# Mutating a minibinder against a DUF7668 protein

The target is a DUF7668 domain-containing protein from Alphaproteobacteria.

Target sequence: MLTTDVETTIRRIIVAVSMGDYRSAFAEVGQSRCSAEDLSRAISDYGRAFSAPPFDDWDVVAVGNEVGREWSVRAPLWSQSEGGRSDLELRLTVVEVDGATSIELDDILVA

Starting binder: QPPWEDRPDVEVLYYRRVDAAEAARRAAAAGALVATEEEFEALLDEEPDEIPDGMLVLVEDEDGDWYLAVFEPRR

Folding the sequences together gives this model.
């Protein structure tokens, strides 16, 4: 189960990406497999304006890990022009080892 | 540092200075709350339930600068 602090951090990442502020999003992660250019291209290609999500709408899957705990997170972006939830989602990995948590931004894609 | 970061009742999820052109675009797009700092603080103190979770807030400070913000209640 994700902690409240991690959930708040994930919300901050989603909001920053939705606002096109990729620097702020990268400041919240331990590492990213995506560049700002990757995020900008995916969002531009999608062709919709995004807003802050009104509530958490994530798929969270716990992954087995003998060293610690790991979660795969799929977080859709929200666009009022599509009536709310979009098909464009962020994919994050959360890893907890010895009480230390890190978040990796893995991808942005149409689900 | 955002002026509301230390409030015990809200969490600042996002806060950025915006120019007048971006402020106008955000205000014209539905769903943004437009307020001065004083108006927004009064709203937080008196009618916090009128601010939906995830609401975009455009805040004008006393110098006339605009900020885009997103808040949620601390739970």
């Amino acid at each position: 189960m994700l902690t409240t602090d991690v959930e708040t951090t994930i919300r901050r990442i989603i909001v920053a990406v939705s606002m096109g502020d990729y620097r702020s999003a990268f400041a919240e992660v331990g590492q990213s497999r995506c560049s700002a250019e990757d995020l900008s291209r995916a969002i531009s290609d999608y062709g919709r304006a995004f807003s802050a999500p009104p509530f958490d709408d994530w798929d969270v899957v716990a992954v087995g890990n003998e060293v610690g705990r790991e979660w795969s997170v799929r977080a859709p972006l929200w666009s009022q022009s599509e009536g709310g939830r979009s098909d464009l989602e962020l994919r994050l990995t959360v890893v907890e080892v010895d009480g230390a948590t890190s978040i990796e931004l893995d991808d942005i894609l149409v689900a | 540092q955002p002026p509301w970061e230390d409030r015990p009742d809200v969490e600042v999820l996002y806060y950025r200075r915006v120019d007048a052109a971006e402020a106008a675009r955000r205000a014209a797009a539905a769903g943004a709350l437009v307020a001065t700092e004083e108006e927004f603080e009064a709203l937080l103190d008196e009618e916090p339930d009128e601010i939906p979770d995830g609401m975009l807030v455009l805040v004008e400070d006393e110098d006339g600068d605009w900020y885009l913000a997103v808040f949620e209640p601390r739970r």

Every structure and binding outcome here is computed, not measured.

## Trial 1: G54M and P73R

Binder Gly54, on strand 3, grazes target Ala52 and Pro53, while binder Pro73, on strand 4, has no lasting target contact. What do longer side chains do here?

Prediction: The modelled interface improves, and this becomes the running best. Met54 rests against target Arg11 and Pro53, while Arg73 finds no steady partner. Methionine's added surface is the likelier explanation, though neither mutation is tested alone.

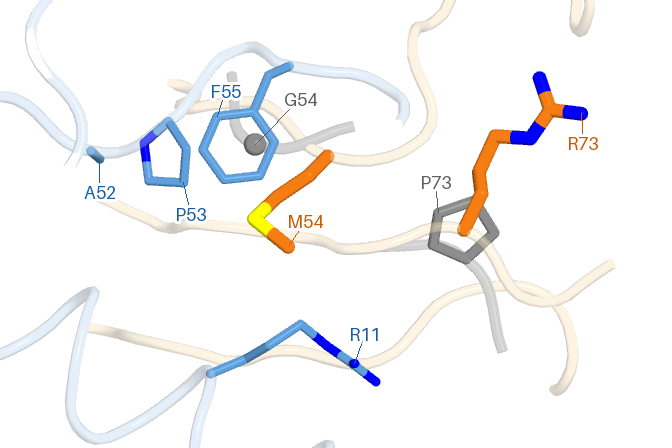
G54M and P73R with target Arg11, Ala52, Pro53 and Phe55; old side chains are gray, new ones orange and target residues blue. These views use one predicted model apiece and draw its polar contacts as dashes; the text counts only contacts that most of the models share.

## Trial 2: M54F

Binder Met54 lies against target Arg11 and Pro53. How does an aromatic ring compare?

Prediction: It comes out behind, so methionine stays. Phe54 meets target Arg11, Phe55 and Trp58 but gives up Pro53. A flexible chain may follow this surface better than a rigid ring.

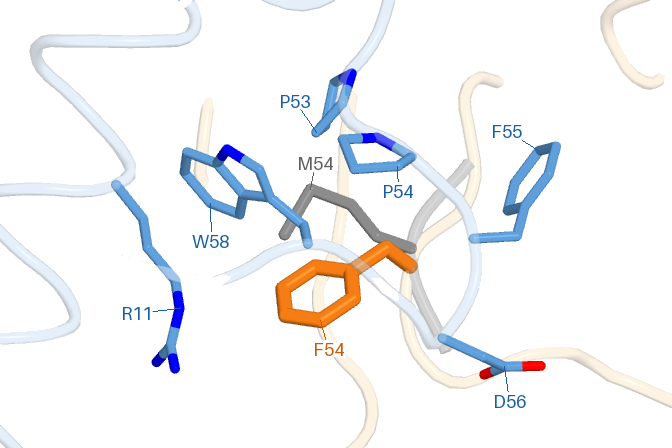
M54F with target Arg11, Pro53, Phe55 and Trp58.

## Trial 3: G31F and P52H

In the binder's loops, Gly31 brushes target Gln80 and Pro52 has no regular target partner. What if both become aromatic?

Prediction: Binding is far less likely, by the model, and the pair is dropped. No reliable bound arrangement emerges. Glycine and proline often shape loops, so losing either could distort the backbone.

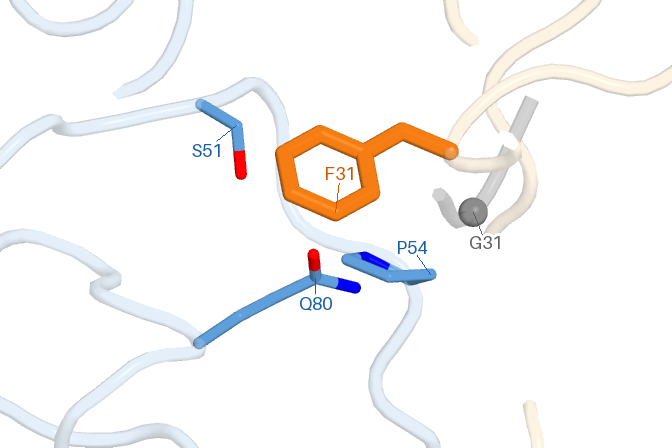
G31F laid onto the earlier design's pose, with target Ser51, Pro54 and Gln80.

## Trial 4: Y14W and V70D

Binder Tyr14, on strand 1, covers target Val15, Ala16, Met19 and Asp21, hydrogen bonding to the last. Binder Val70, on strand 4, also touches Val15. How do a larger ring and an acid fare?

Prediction: The variant falls far behind and is set aside, with its placement uncertain. Tryptophan lacks tyrosine's hydroxyl, and aspartate brings charge to a nonpolar patch; either could be responsible.

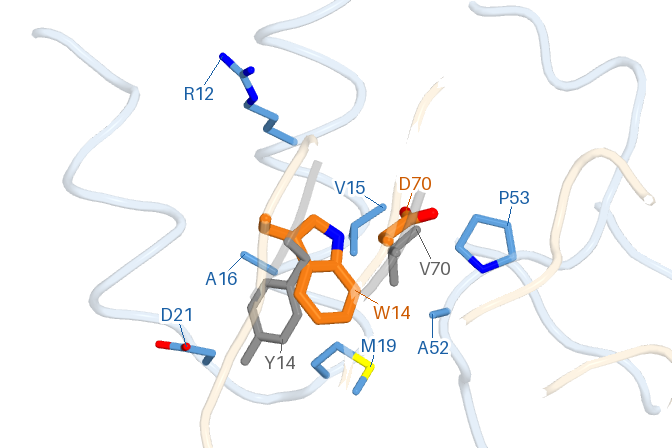
Y14W and V70D overlaid on the earlier pose, with target Val15, Ala16, Met19 and Asp21.

## Trial 5: E11H

Binder Glu11, on strand 1, touches target Thr8 and forms a salt bridge with target Arg12. Can histidine take its place?

Prediction: A weaker binder is expected, so glutamate remains. His11 keeps the Thr8 contact but loses the salt bridge, suggesting that the negative charge matters.

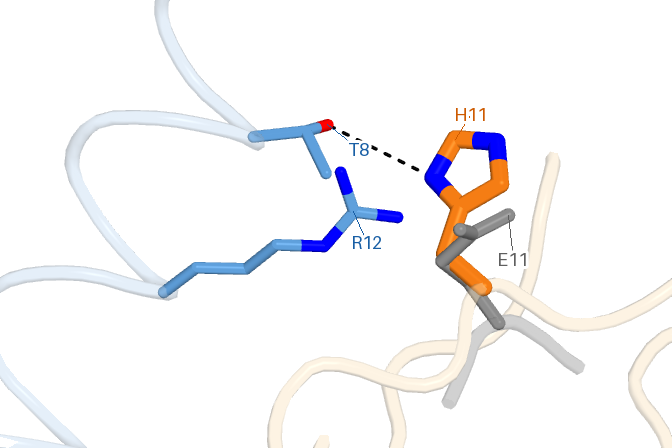
E11H with target Thr8 and Arg12.

## Trial 6: Y14L and A30K

Binder Tyr14 spans target Val15, Ala16, Met19 and Asp21, while the binder's loop residue Ala30 skims target Gln80. What happens with leucine and lysine?

Prediction: The modelled interface deteriorates sharply, and neither mutation is kept. The binder cannot be placed with confidence. Losing tyrosine's broad ring and hydrogen bond is a plausible cause, but lysine may contribute.

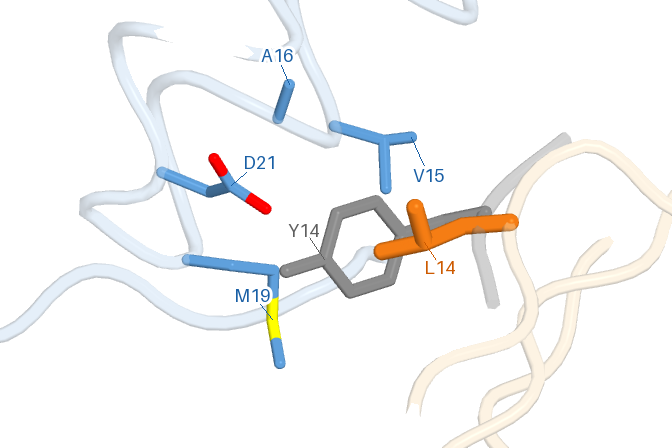
Y14L overlaid on the earlier pose, with target Val15, Ala16, Met19 and Asp21.

## Trial 7: R16N and L68Q

Binder Arg16, on strand 1, only just reaches target Asp21, and binder Leu68, on strand 4, grazes target Met19. What do neutral amides do here?

Prediction: This pair comes out far behind and is discarded. There is no dependable complex to inspect, and such light original contacts do not explain so large a loss.

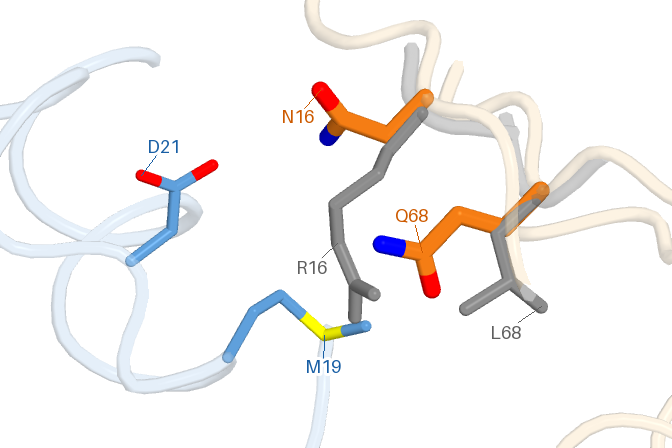
R16N and L68Q overlaid on the earlier pose, with target Met19 and Asp21.

## Trial 8: L13E

Binder Leu13, on strand 1, leans on target Arg12. Does a negative charge suit that positive neighbour?

Prediction: The variant is much less likely to bind, by the model, so leucine stays. No convincing binding mode appears. Leucine may fit against the hydrocarbon stem of arginine, a role that suits glutamate poorly.

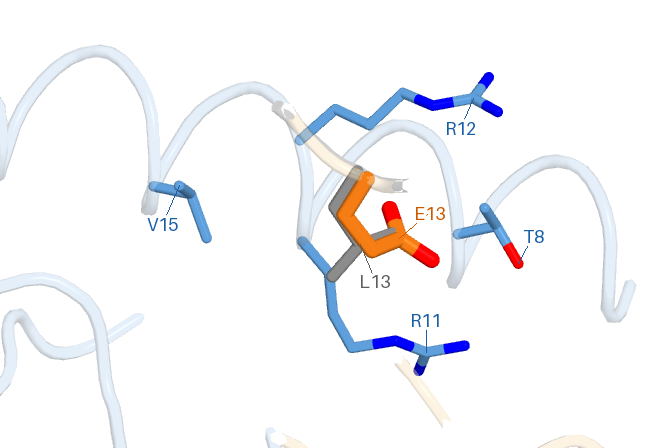
L13E overlaid on the earlier pose, with target Thr8, Arg11, Arg12 and Val15.

## Trial 9: L56Q and E72L

Binder Leu56, on strand 3, brushes target Ala52. Binder Glu72, on strand 4, lies along target Arg11 and forms a salt bridge with it. What if the first turns polar and the second nonpolar?

Prediction: The pair comes out ahead and becomes the running best. Gln56 touches target Met19 and hydrogen bonds to Ala52's backbone, while Leu72 stays against Arg11 without the salt bridge.

Elsewhere, binder Arg16 gains a salt bridge with target Asp21, binder Arg26 hydrogen bonds to target Met19's backbone, and a hydrogen bond joins the backbones of binder Met54 and target Pro54. These gains probably outweigh the lost charge pair, though neither mutation can be credited alone.

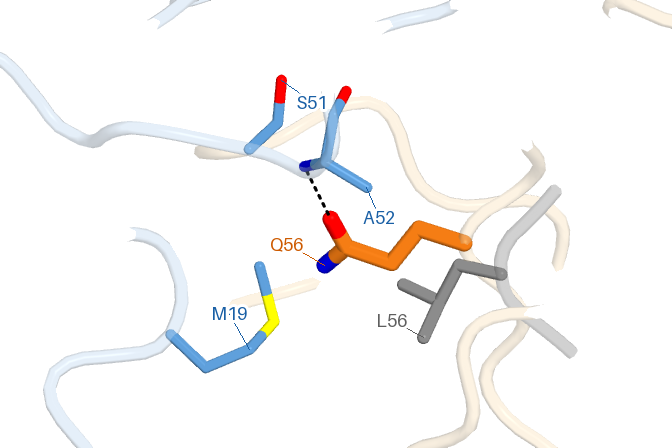
L56Q with target Met19, Ser51 and Ala52.

## Trial 10: L13Q

Binder Leu13 now rests against target Arg11. How does an uncharged polar side chain compare?

Prediction: The modelled interface deteriorates, and leucine is retained. Gln13 still meets Arg11, but binder Met54 loses contact with target Pro53 and Phe55, along with its backbone bond to Pro54. Leucine's shape and nonpolar surface may help seat the wider interface.

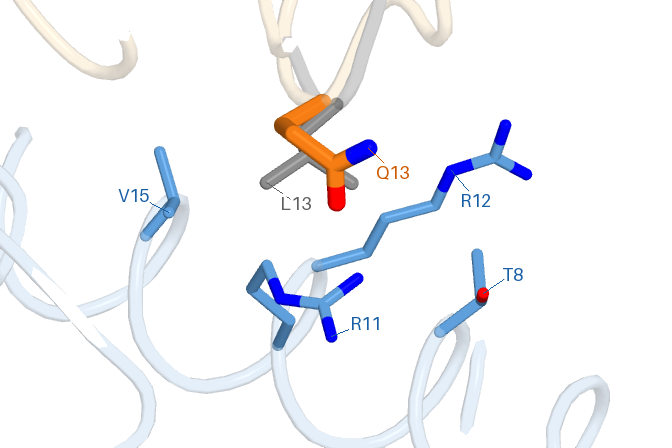
L13Q with target Thr8, Arg11, Arg12 and Val15.

## Trial 11: D53M

The binder's loop residue Asp53 shares a backbone hydrogen bond with target Pro54. What does methionine change?

Prediction: It is expected to give a weaker binder and is not kept. Met53 only skims target Pro54, Phe55 and Asp56. Binder Arg16 loses its salt bridge, and binder Arg74 comes close to the like-charged target Arg11. Aspartate may help both loop shape and charge balance.

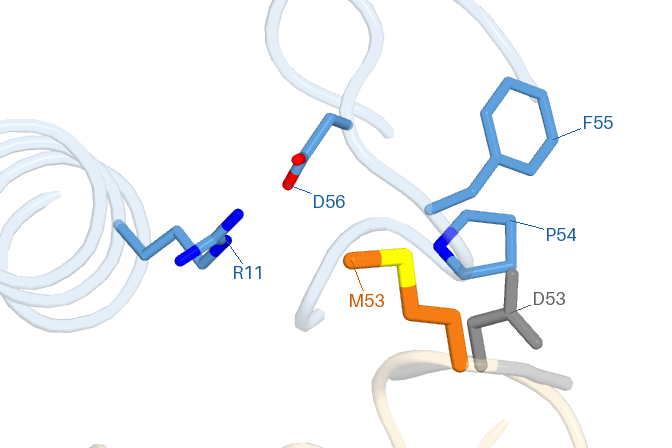
D53M with target Arg11, Pro54, Phe55 and Asp56.

## Trial 12: L13F

Binder Leu13 contacts target Arg11. What about a larger side chain that is still nonpolar?

Prediction: Phenylalanine comes out far behind, leaving the running best unchanged. It touches target Thr8, Arg11 and Arg12. Binder Glu11 gains a hydrogen bond to Thr8 but loses its Arg12 salt bridge, and binder Met54 no longer nestles against target Pro54. The extra bulk seems to displace useful interactions.

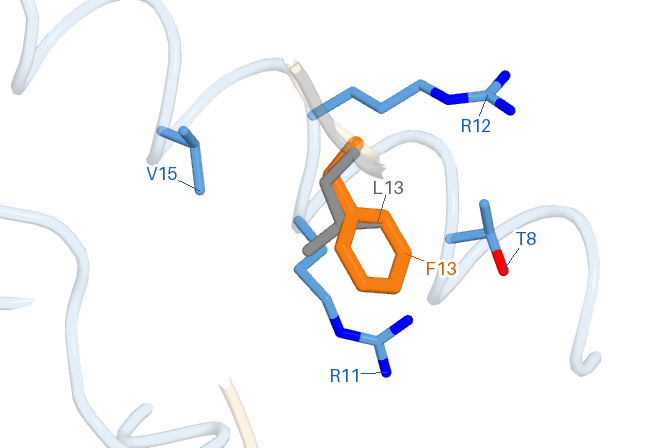
L13F with target Thr8, Arg11, Arg12 and Val15.

## Trial 13: V34T and F40L

Binder Val34, on strand 2, and Phe40, on helix 2, have no steady target contacts. Does changing them matter?

Prediction: The variant comes out about level, so the running best stands. Neither new residue engages the target. Binder Glu11 picks up contact with target Thr8, and binder Gln56 shifts its packing from target Met19 to Ala52, apparently to little net effect.

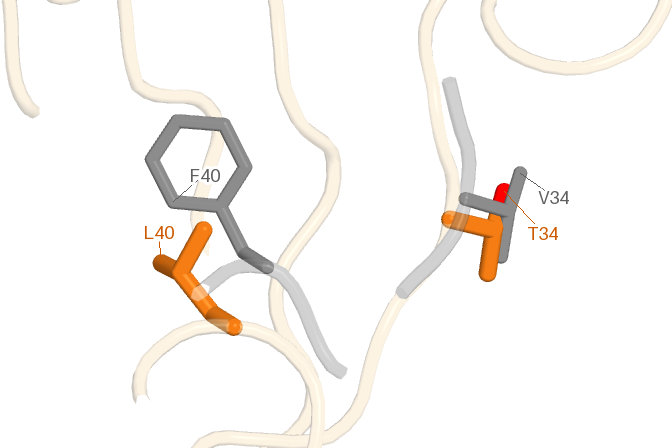
V34T and F40L, with no target residue close enough to draw.

## Trial 14: L13R and D53E

Binder Leu13 adjoins target Arg11, and binder Asp53 bonds through its backbone to target Pro54. How do a positive charge and a longer acid fare?

Prediction: A much weaker binder is expected, and both mutations are dropped. The bound position is unresolved. A long, charged residue may fit leucine's site poorly, especially beside target arginines, but D53E could share the blame.

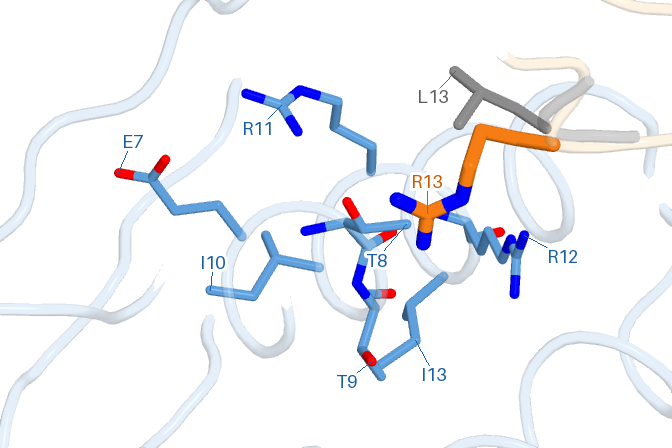
L13R overlaid on the earlier pose, with target Thr8, Arg11 and Arg12.

## Trial 15: F40L

Binder Phe40 makes no lasting contact with the target. What does leucine do here when binder Val34 is left alone?

Prediction: Binding is more likely, by the model, and F40L joins the running best. Leu40 stays off the interface, while binder Gln56 gains contact with target Ser51. Direct contacts do not explain the result; internal repacking might. V34T apparently cancels this benefit in trial 13.

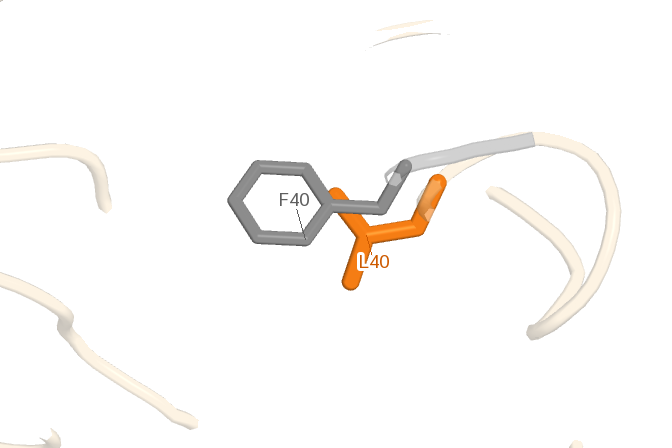
F40L, with no target residue near enough to show.

## Trial 16: L72W

Binder Leu72 sits against target Arg11. How does tryptophan's broad ring compare?

Prediction: The modelled interface improves, and the mutation is kept. Trp72 touches target Arg11 and Asp56, while binder Glu11 and Ala30 gain contacts with target Thr8 and Ser81, respectively. Aromatic faces often pair well with arginine, which may explain the gain along with the longer reach.

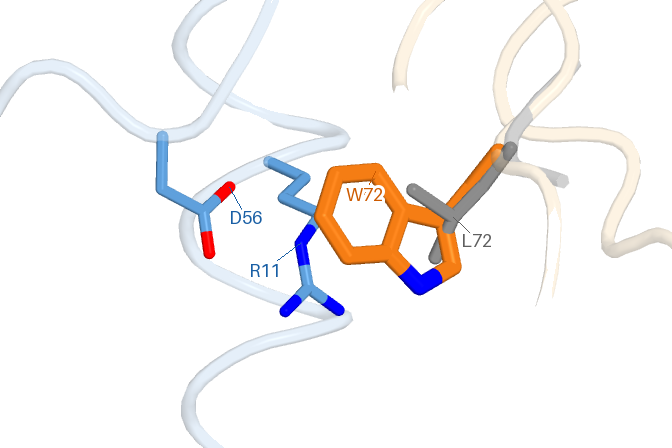
L72W with target Arg11 and Asp56.

## The overall best

The best design carries F40L, G54M, L56Q, L72W and P73R. It comes out far ahead of the start in the prediction, with a confidently modelled interface.

Final binder: QPPWEDRPDVEVLYYRRVDAAEAARRAAAAGALVATEEELEALLDEEPDEIPDMMQVLVEDEDGDWYLAVFWRRR

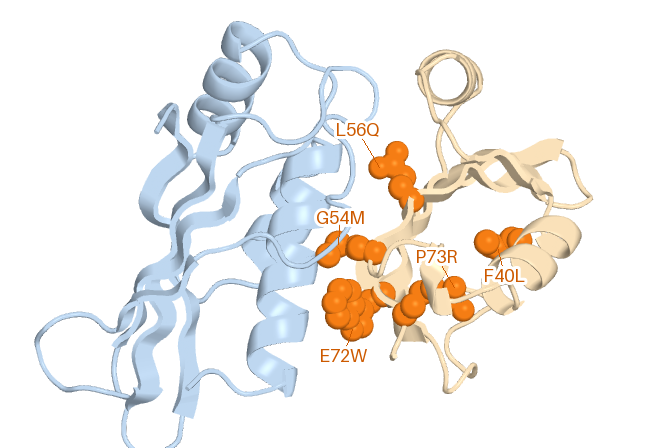
The final complex, with the target pale blue, the binder pale orange and side chains that differ from the start as orange spheres.

## What this target wants

On binder strand 1, the predictions favor an acid at position 11 for target Arg12 and a medium-sized nonpolar leucine at 13 against target Arg11 and Arg12. Tyrosine at 14 covers the target's Val15, Ala16 and Met19 patch and hydrogen bonds to its Asp21. Binder Arg16 pairs with that same acid, while nonpolar Leu68 and Val70 help cover the patch. The evidence for positions 14, 16, 68 and 70 comes only from paired mutations.

Along the target's loop from Ser51 to Asp56, the favored binder offers aspartate at 53, flexible methionine at 54 and glutamine at 56, all hydrogen bonding to the target backbone. Tryptophan at 72 suits target Arg11, and leucine at 40 seems to help indirectly.

The predictions argue against charged, polar or bulky replacements for binder Leu13, phenylalanine at 54, and removing the acids at 11 or 53. They also disfavor replacing the binder's Gly31 and Pro52 together with aromatic residues.